Biochemist: The target is a protein from prophage PssSM-02, and the site is mostly helical, with greasy side chains lying among polar and charged ones. How does a nanobody cover such a surface while satisfying the polar groups it takes out of water?

The target sequence is: MKSPHVLIDEELEAMAHPETPLSWQAMVLKLLTEMLADQRITIEEFNHYCGRLNKIVDGRKEVA

The starting nanobody is: QWQLVESGGGLVQAGGSLRLSCTASGFTLGNDLVAWYRQTAGNEREWVAFIIGSSKTNYAKSVKGRFTISRDNAKNTVYLQMNSLKPEDTAVYYCATLILDLDGKRDYWYWGQGTPVTVSS

Co-folded model of the target and the binder:
């Protein structure tokens, strides 16, 4: 069984790939929320990962 | 238009109680994550409590045992019952919920306008 941090890191890495649909953002947020609800991560960790996700999404939306 | 509106703040003596309300209009809170944060001048917002679903709650260490978060979906409202208030609880209190469709936004939280709470000694 992988730790929650490893699972989250894998999802964030997947989200950074250009072929991943931007709509997957909602799935990653759902994963983070479920882990918070189950107390597998803290609110501070939750906000940290949401920040990383937002940065990835913003970077992918940047126009050339 | 989508709004979160906080109410119930005010001036209260130390040891007193207040109940804050966070009501959504234009959208349904449902079972979504709702959190309360608070902020003093010159500082970043500090997490206070969250609720997910009907009963999955958690609290910051500084308020645990004194504050209770609850929701009433019939009123589209989340409450923060604040008991045994201390001067350290003085802040502007904000409620916030996640917006899963974050088009154009830089933050993942959708925030209310805030309600000020002052606890005098």
């Amino acid at each position: 069984m992988k730790s929650p941090h490893v699972l989250i890191d894998e999802e964030l890495e997947a989200m950074a790939h250009p072929e991943t649909p931007l709509s997957w953002q909602a799935m990653v947020l759902k994963l983070l929320t479920e882990m918070l609800a189950d107390q597998r991560i803290t609110i501070e960790e939750f906000n940290h990962y949401c920040g990383r996700l937002n940065k990835i999404v913003d970077g992918r939306k940047e126009v050339a | 238009q989508w709004q979160l509106v906080e109410s119930g703040g005010g001036l209260v003596q130390a040891g007193g109680s207040l109940r804050l309300s966070c009501t959504a209009s234009g959208f349904t809170l449902g079972n979504d994550l709702v959190a309360w944060y608070r902020q003093t001048a010159g500082n970043e917002r500090e997490w206070v409590a969250f609720i997910i679903g009907s009963s999955k709650t958690n609290y910051a260490k500084s308020v645990k045992g004194r504050f209770t978060i609850s929701r009433d979906n019939a009123k589209n409202t989340v409450y923060l019952q604040m008991n045994s208030l201390k001067p350290e609880d003085t802040a502007v209190y904000y409620c916030a919920t996640l917006i899963l469709d974050l088009d154009g936004k830089r933050d993942y939280w959708y925030w209310g306008q805030g309600t000020p709470v002052t606890v005098s000694s």

Structural biologist: All the structures and outcomes here are computed predictions, plausible but untested by experiment. Numbering runs sequentially along each chain, with no antibody scheme. Each candidate is built on the best design so far, the reference, and compared with it.

Biochemist: What would you anticipate from L33A/F50N in the binder?

Structural biologist: A large decline in predicted binding. In the reference, binder Leu33 in CDR1 rests on target Leu36 and Phe46, while binder Phe50 in CDR2 covers target Leu36 and Ile43. The candidate has no reliable placement. Lost hydrophobic surface is the likely cause, though neither substitution can be blamed alone.

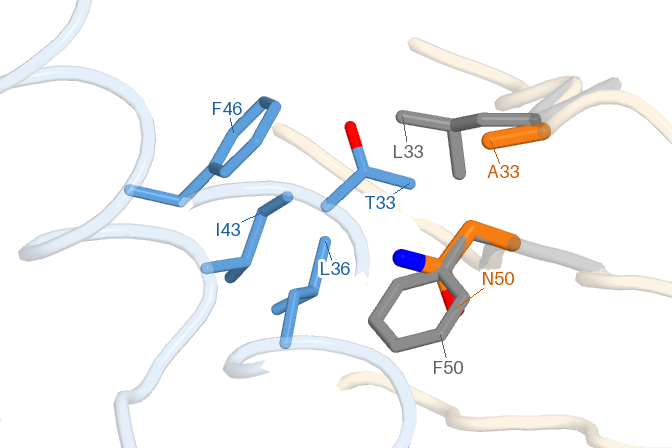
L33A/F50N overlaid on the reference pose, with old side chains gray, new ones orange, and target Thr33, Leu36, Ile43 and Phe46 blue. Here and below, any dashes link polar atoms that lie close in one sampled model; only those that persist from model to model count as bonds in the text.

Biochemist: True or false: L102H/W109T strengthens binding.

Structural biologist: False; predicted binding gets much weaker. Both positions are in CDR3, where Leu102 has no consistent contact and Trp109 hydrogen-bonds to target Asn47. No convincing complex emerges afterward. Threonine probably cannot reach as far as the indole, but the histidine may contribute too.

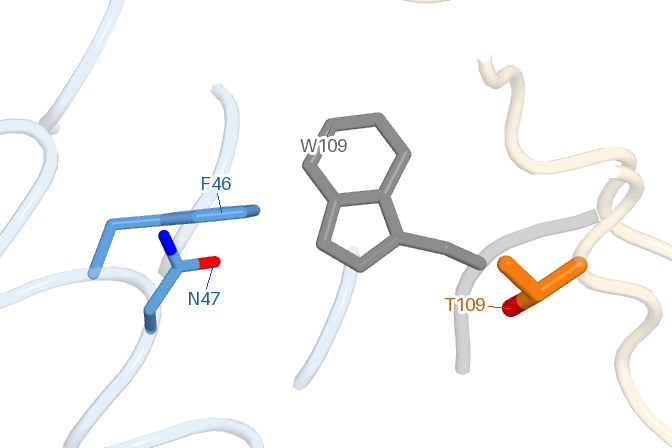
W109T overlaid on the reference pose, beside target Phe46 and Asn47.

Biochemist: If we introduce K56F, should we expect the binder to improve?

Structural biologist: No, expect a steep decline. Lys56 in CDR2 lies against target Ala37 and forms a salt bridge with target Asp38. With phenylalanine, the binding mode becomes uncertain. A ring offers hydrocarbon but no positive charge, so it presumably leaves the carboxylate without a partner.

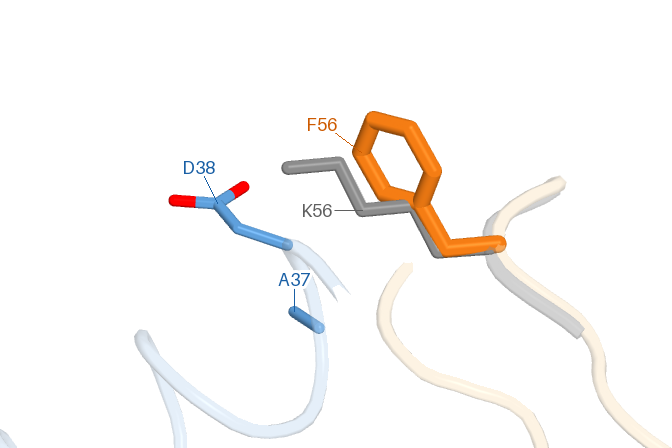
K56F overlaid on the reference pose, beside target Ala37 and Asp38.

Biochemist: Is G104I harmful or helpful to the complex?

Structural biologist: Very helpful, the prediction says, and it becomes the reference. This CDR3 position only grazes target Lys61, before and after. Nearby, binder Leu102 gains a backbone hydrogen bond to Lys61, while binder Leu100 loses its contact with target Leu29. Direct packing by isoleucine doesn't explain the gain; replacing a flexible glycine may favor a useful loop shape.

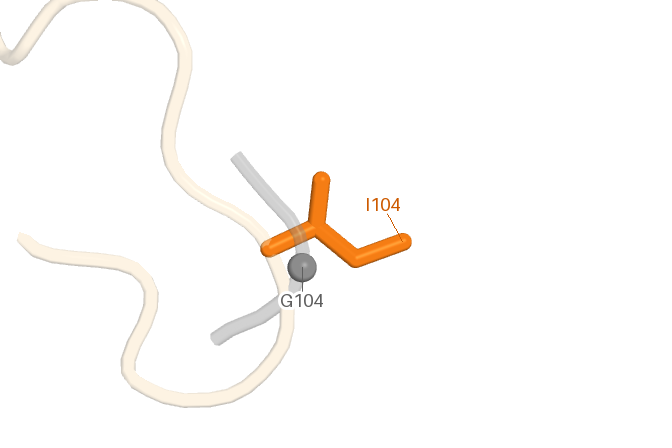
G104I, with no target residue close enough to be drawn.

Biochemist: Could L33S weaken the interaction?

Structural biologist: Yes, it is predicted to weaken it greatly. Binder Leu33 spans target Leu36 and Phe46, and with serine the nanobody finds no dependable position. A short, polar side chain seems a poor cover for those hydrophobic residues. This time the effect belongs to position 33 alone.

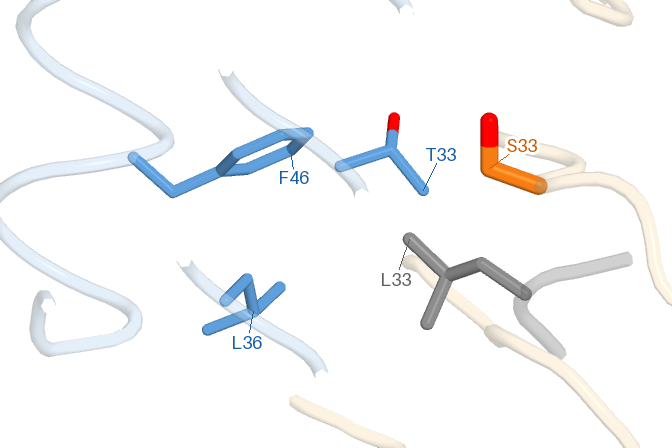
L33S with target Thr33, Leu36 and Phe46.

Biochemist: Would the Y108V candidate outcompete the reference?

Structural biologist: No, it is expected to lose badly. In the reference, Tyr108 of CDR3 hydrogen-bonds to target Gln25 and lies across target Leu29, Cys50, Leu53 and Asn54. The valine candidate cannot be placed with confidence. Valine lacks the hydroxyl and probably the reach to cover that patch from here.

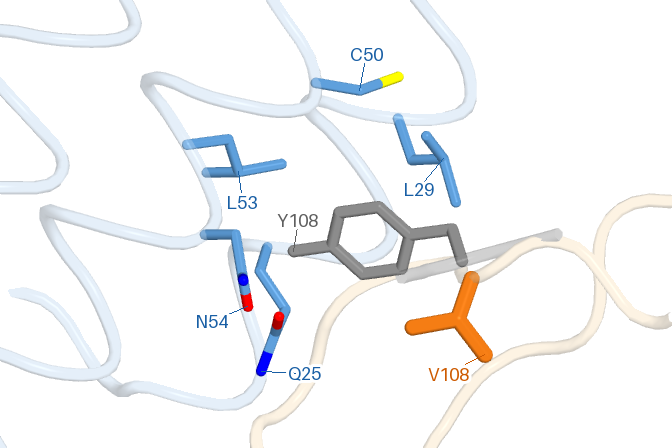
Y108V overlaid on the reference pose, with target Gln25, Leu29, Cys50, Leu53 and Asn54.

Biochemist: What outcome would you anticipate for Y108Q?

Structural biologist: A decline in predicted binding. Glutamine holds none of the tyrosine's contacts, and binder Leu102 lets go of target Gln25 and Lys61. Binder Ile104 and Lys105 gain backbone hydrogen bonds to Lys61 and Gln25, respectively, and binder Arg106 settles against target Asp58. These contacts may soften the loss of the ring without making up for it.

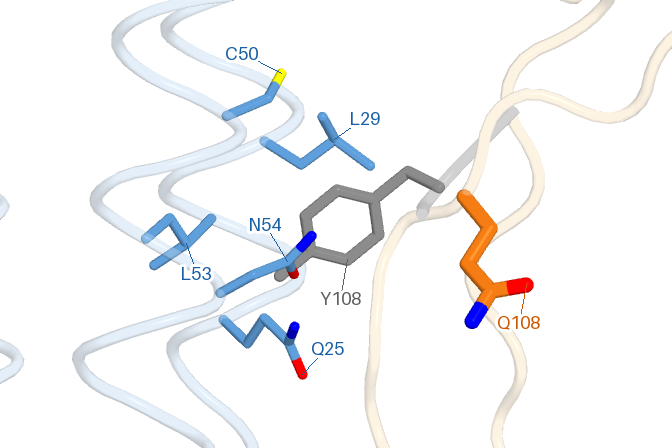
Y108Q with target Gln25, Leu29, Cys50, Leu53 and Asn54.

Biochemist: True or false: W109L strengthens binding.

Structural biologist: False; modelled binding falls sharply. In this reference, binder Trp109 both leans on target Phe46 and hydrogen-bonds to target Asn47. With leucine, no clear binding mode appears. Tryptophan combines a broad ring with a hydrogen-bond donor, and hydrophobicity alone is apparently no replacement.

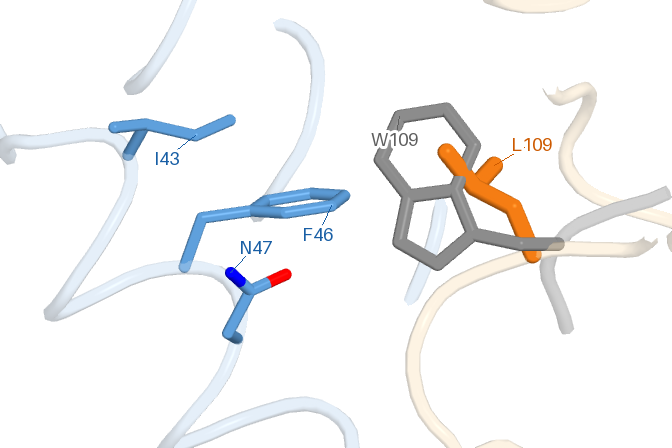
W109L with target Ile43, Phe46 and Asn47.

Biochemist: Should we expect L102K to improve the binder?

Structural biologist: No, expect a large decline. Binder Leu102 now sits against target Gln25 and makes a backbone hydrogen bond to target Lys61, whereas lysine keeps no lasting contact. A positive charge near Lys61 may be unfavorable, or lysine may prefer solvent and draw the loop away.

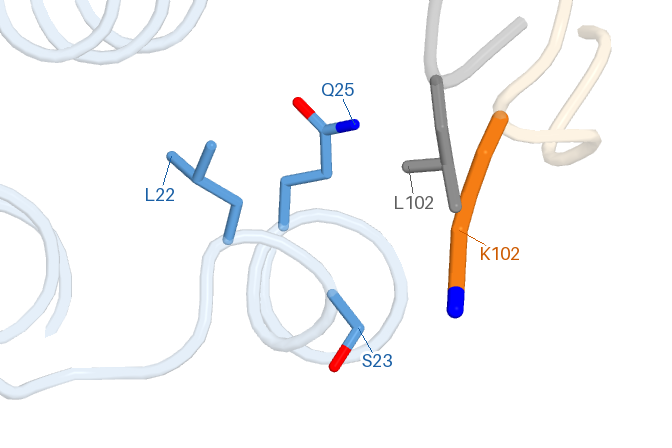
L102K with target Leu22, Ser23 and Gln25.

Biochemist: Is L100F helpful or harmful?

Structural biologist: Very harmful, by prediction. Leu100 in CDR3 fits against target Gln25 and Ala26, and the phenylalanine candidate has no trustworthy placement. Both side chains are hydrophobic, so shape is the likely issue: a larger, rigid ring may not fit against this helix.

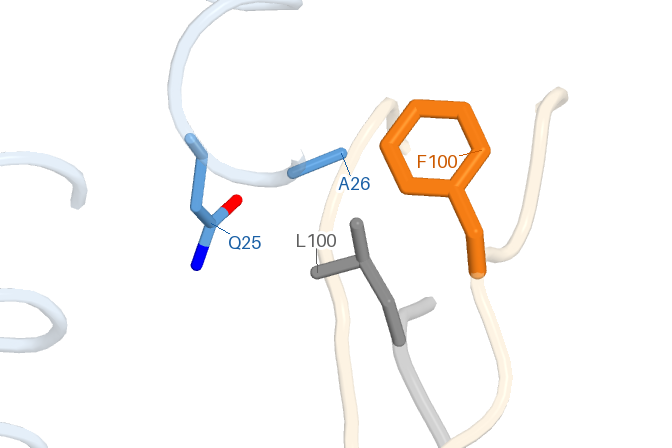
L100F with target Gln25 and Ala26.

Biochemist: Could L102I/W109Q weaken the interaction?

Structural biologist: Yes, the computed loss is large. Binder position 102 gives up target Gln25 and Lys61 and merely brushes target Ser23, while binder Gln109 holds neither Phe46 nor Asn47 of the target. Binder Leu100 also leaves target Gln25 and Ala26, and binder Tyr108 leaves target Leu53. Much of CDR3 seems to loosen, but the two effects cannot be separated.

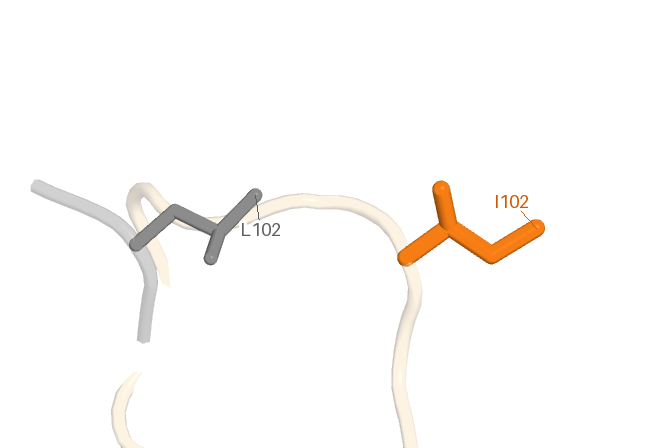
L102I, with the reference binder overlaid on the new pose and no target residue close enough to be drawn.

Biochemist: Would K105H/R106N outcompete the reference?

Structural biologist: Plausibly yes; predicted binding improves, and both substitutions join G104I in the reference. In CDR3, His105 only skims target Asn54 and Asp58, as the lysine does. Asn106 makes a backbone hydrogen bond to Asn54, which the arginine hardly touches in the outgoing reference, and binder Leu100 regains target Leu29. The loop may sit better, though neither substitution earns the credit alone.

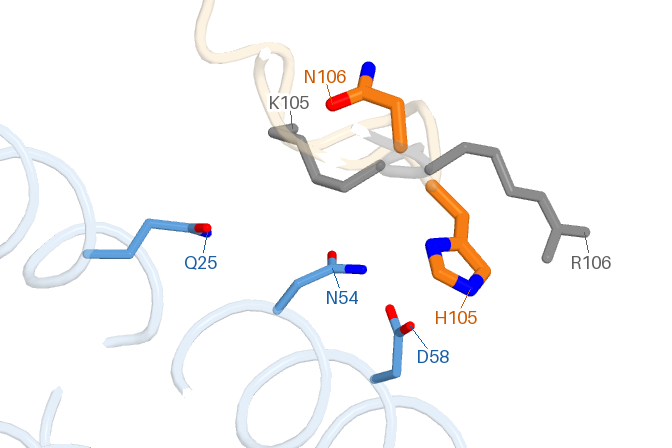
K105H/R106N with target Gln25, Asn54 and Asp58.

Biochemist: What would you anticipate from I104Q?

Structural biologist: Essentially no change in predicted binding, so the reference keeps isoleucine. Binder Ile104 has no persistent contact here, and glutamine only just reaches target Lys61. That such different side chains serve equally fits the idea that the earlier gain comes from replacing glycine.

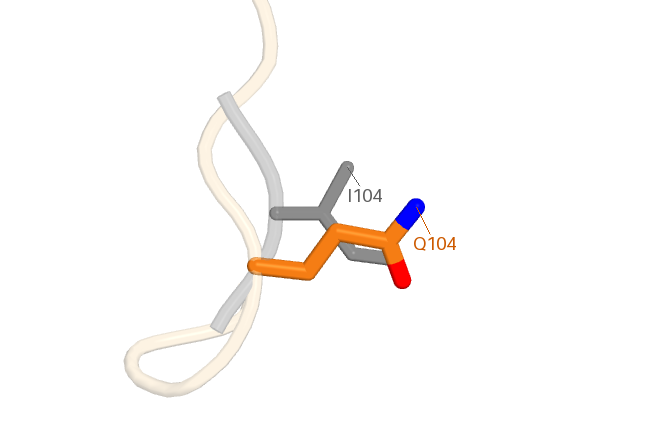
I104Q, with no target residue close enough to be drawn.

Biochemist: True or false: L98E strengthens binding.

Structural biologist: False; binding is expected to be far weaker. Leu98 in CDR3 presses on target Phe46, and with glutamate the complex is poorly defined. Burying a carboxylate against that ring would probably cost its hydration with little in return.

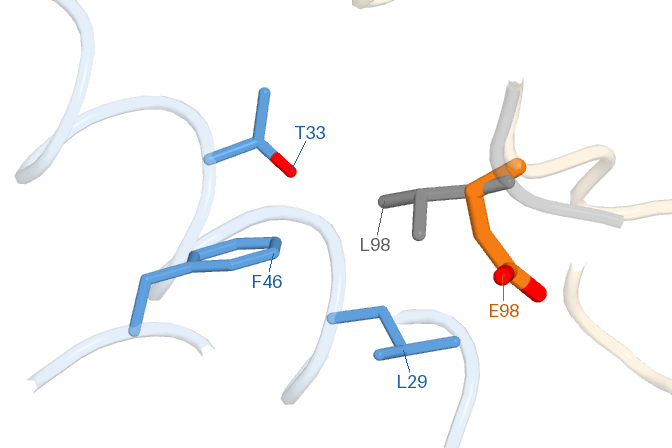
L98E overlaid on the reference pose, with target Leu29, Thr33 and Phe46.

Biochemist: If we introduce L100T, should the binder improve?

Structural biologist: No, expect a marked drop. Binder Leu100 now covers target Gln25, Ala26 and Leu29, and threonine maintains none of these contacts. It is probably too short and polar. Since phenylalanine also fares badly, the position seems to need leucine's particular size and shape.

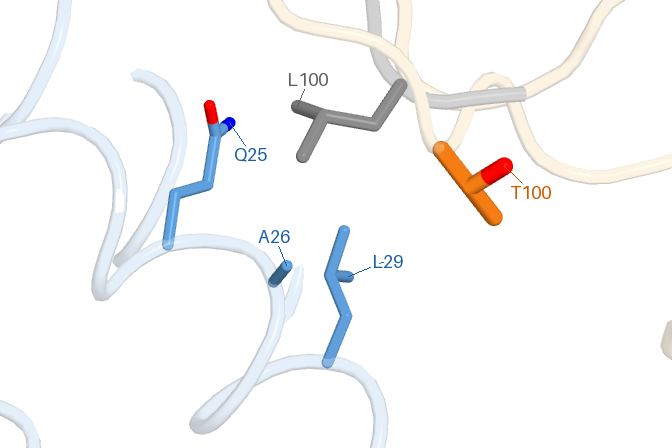
L100T with target Gln25, Ala26 and Leu29.

Biochemist: Is D107I harmful or helpful?

Structural biologist: Helpful, according to the prediction, and it becomes the reference. Asp107 in CDR3 scarcely meets target Asn54, whereas Ile107 nestles against target Leu29, Cys50 and Leu53 and makes a backbone hydrogen bond to Asn54. This is the patch that binder Tyr108 covers in an earlier reference, and a branched hydrocarbon plausibly suits it better than a carboxylate.

The neighboring contacts shift too. Binder Leu98 reaches target Leu29, and binder Ile104 and His105 gain backbone hydrogen bonds to target Lys61 and Gln25, respectively. In exchange, the binder loses the backbone bonds from Leu102 to Lys61 and from Asn106 to Asn54, along with Tyr108's hydrogen bond to Gln25.

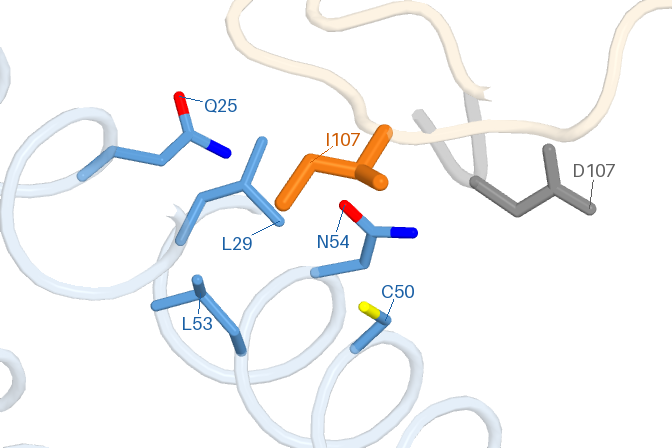
D107I with target Gln25, Leu29, Cys50, Leu53 and Asn54.

Biochemist: Which design is best overall?

Structural biologist: The one carrying G104I/K105H/R106N/D107I. It is predicted to bind far better than the starting nanobody, with a confidently modelled interface.

Its sequence is: QWQLVESGGGLVQAGGSLRLSCTASGFTLGNDLVAWYRQTAGNEREWVAFIIGSSKTNYAKSVKGRFTISRDNAKNTVYLQMNSLKPEDTAVYYCATLILDLDIHNIYWYWGQGTPVTVSS

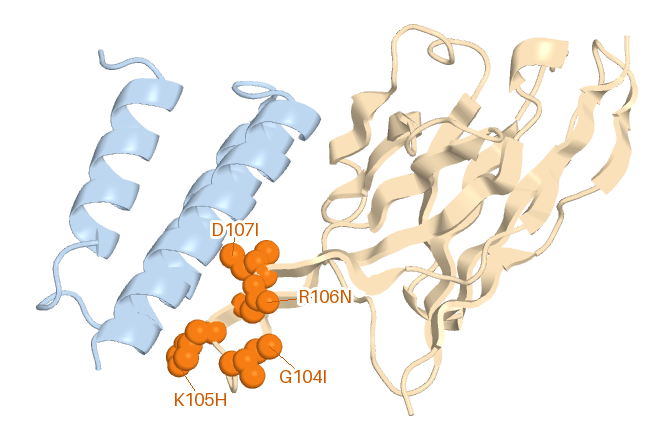
The whole final complex, with the target pale blue, the binder pale orange, and the side chains of G104I/K105H/R106N/D107I as orange spheres.

Biochemist: So what does this target want from a binder?

Structural biologist: The predictions favor well-fitted hydrophobic cover over two neighboring patches. Binder Leu33, Phe50, Ile52 and framework Trp47 cover the one around target Leu36, Ile43 and Phe46. Binder Leu100 and Ile107 cover the one around target Leu29, and binder Leu98 links the two.

They also favor partners for the polar groups: binder Lys56 for target Asp38, binder Trp109 and framework Tyr37 for target Asn47, and binder Asn106 for target Asn54. CDR3 adds backbone hydrogen bonds to target Gln25, Asn54 and Lys61, and does well with either isoleucine or glutamine at 104. The case for binder Tyr37, Trp47 and Ile52 rests on contacts alone.

In the binder, the predictions argue against small or polar replacements for Leu33, a negative charge at 98, a bulkier or shorter side chain at 100, glycine at 104, and giving up the charge of Lys56 or the indole of Trp109. They also favor keeping Leu102 and Tyr108, although that evidence comes from earlier references, and neither is among the final design's main contacts.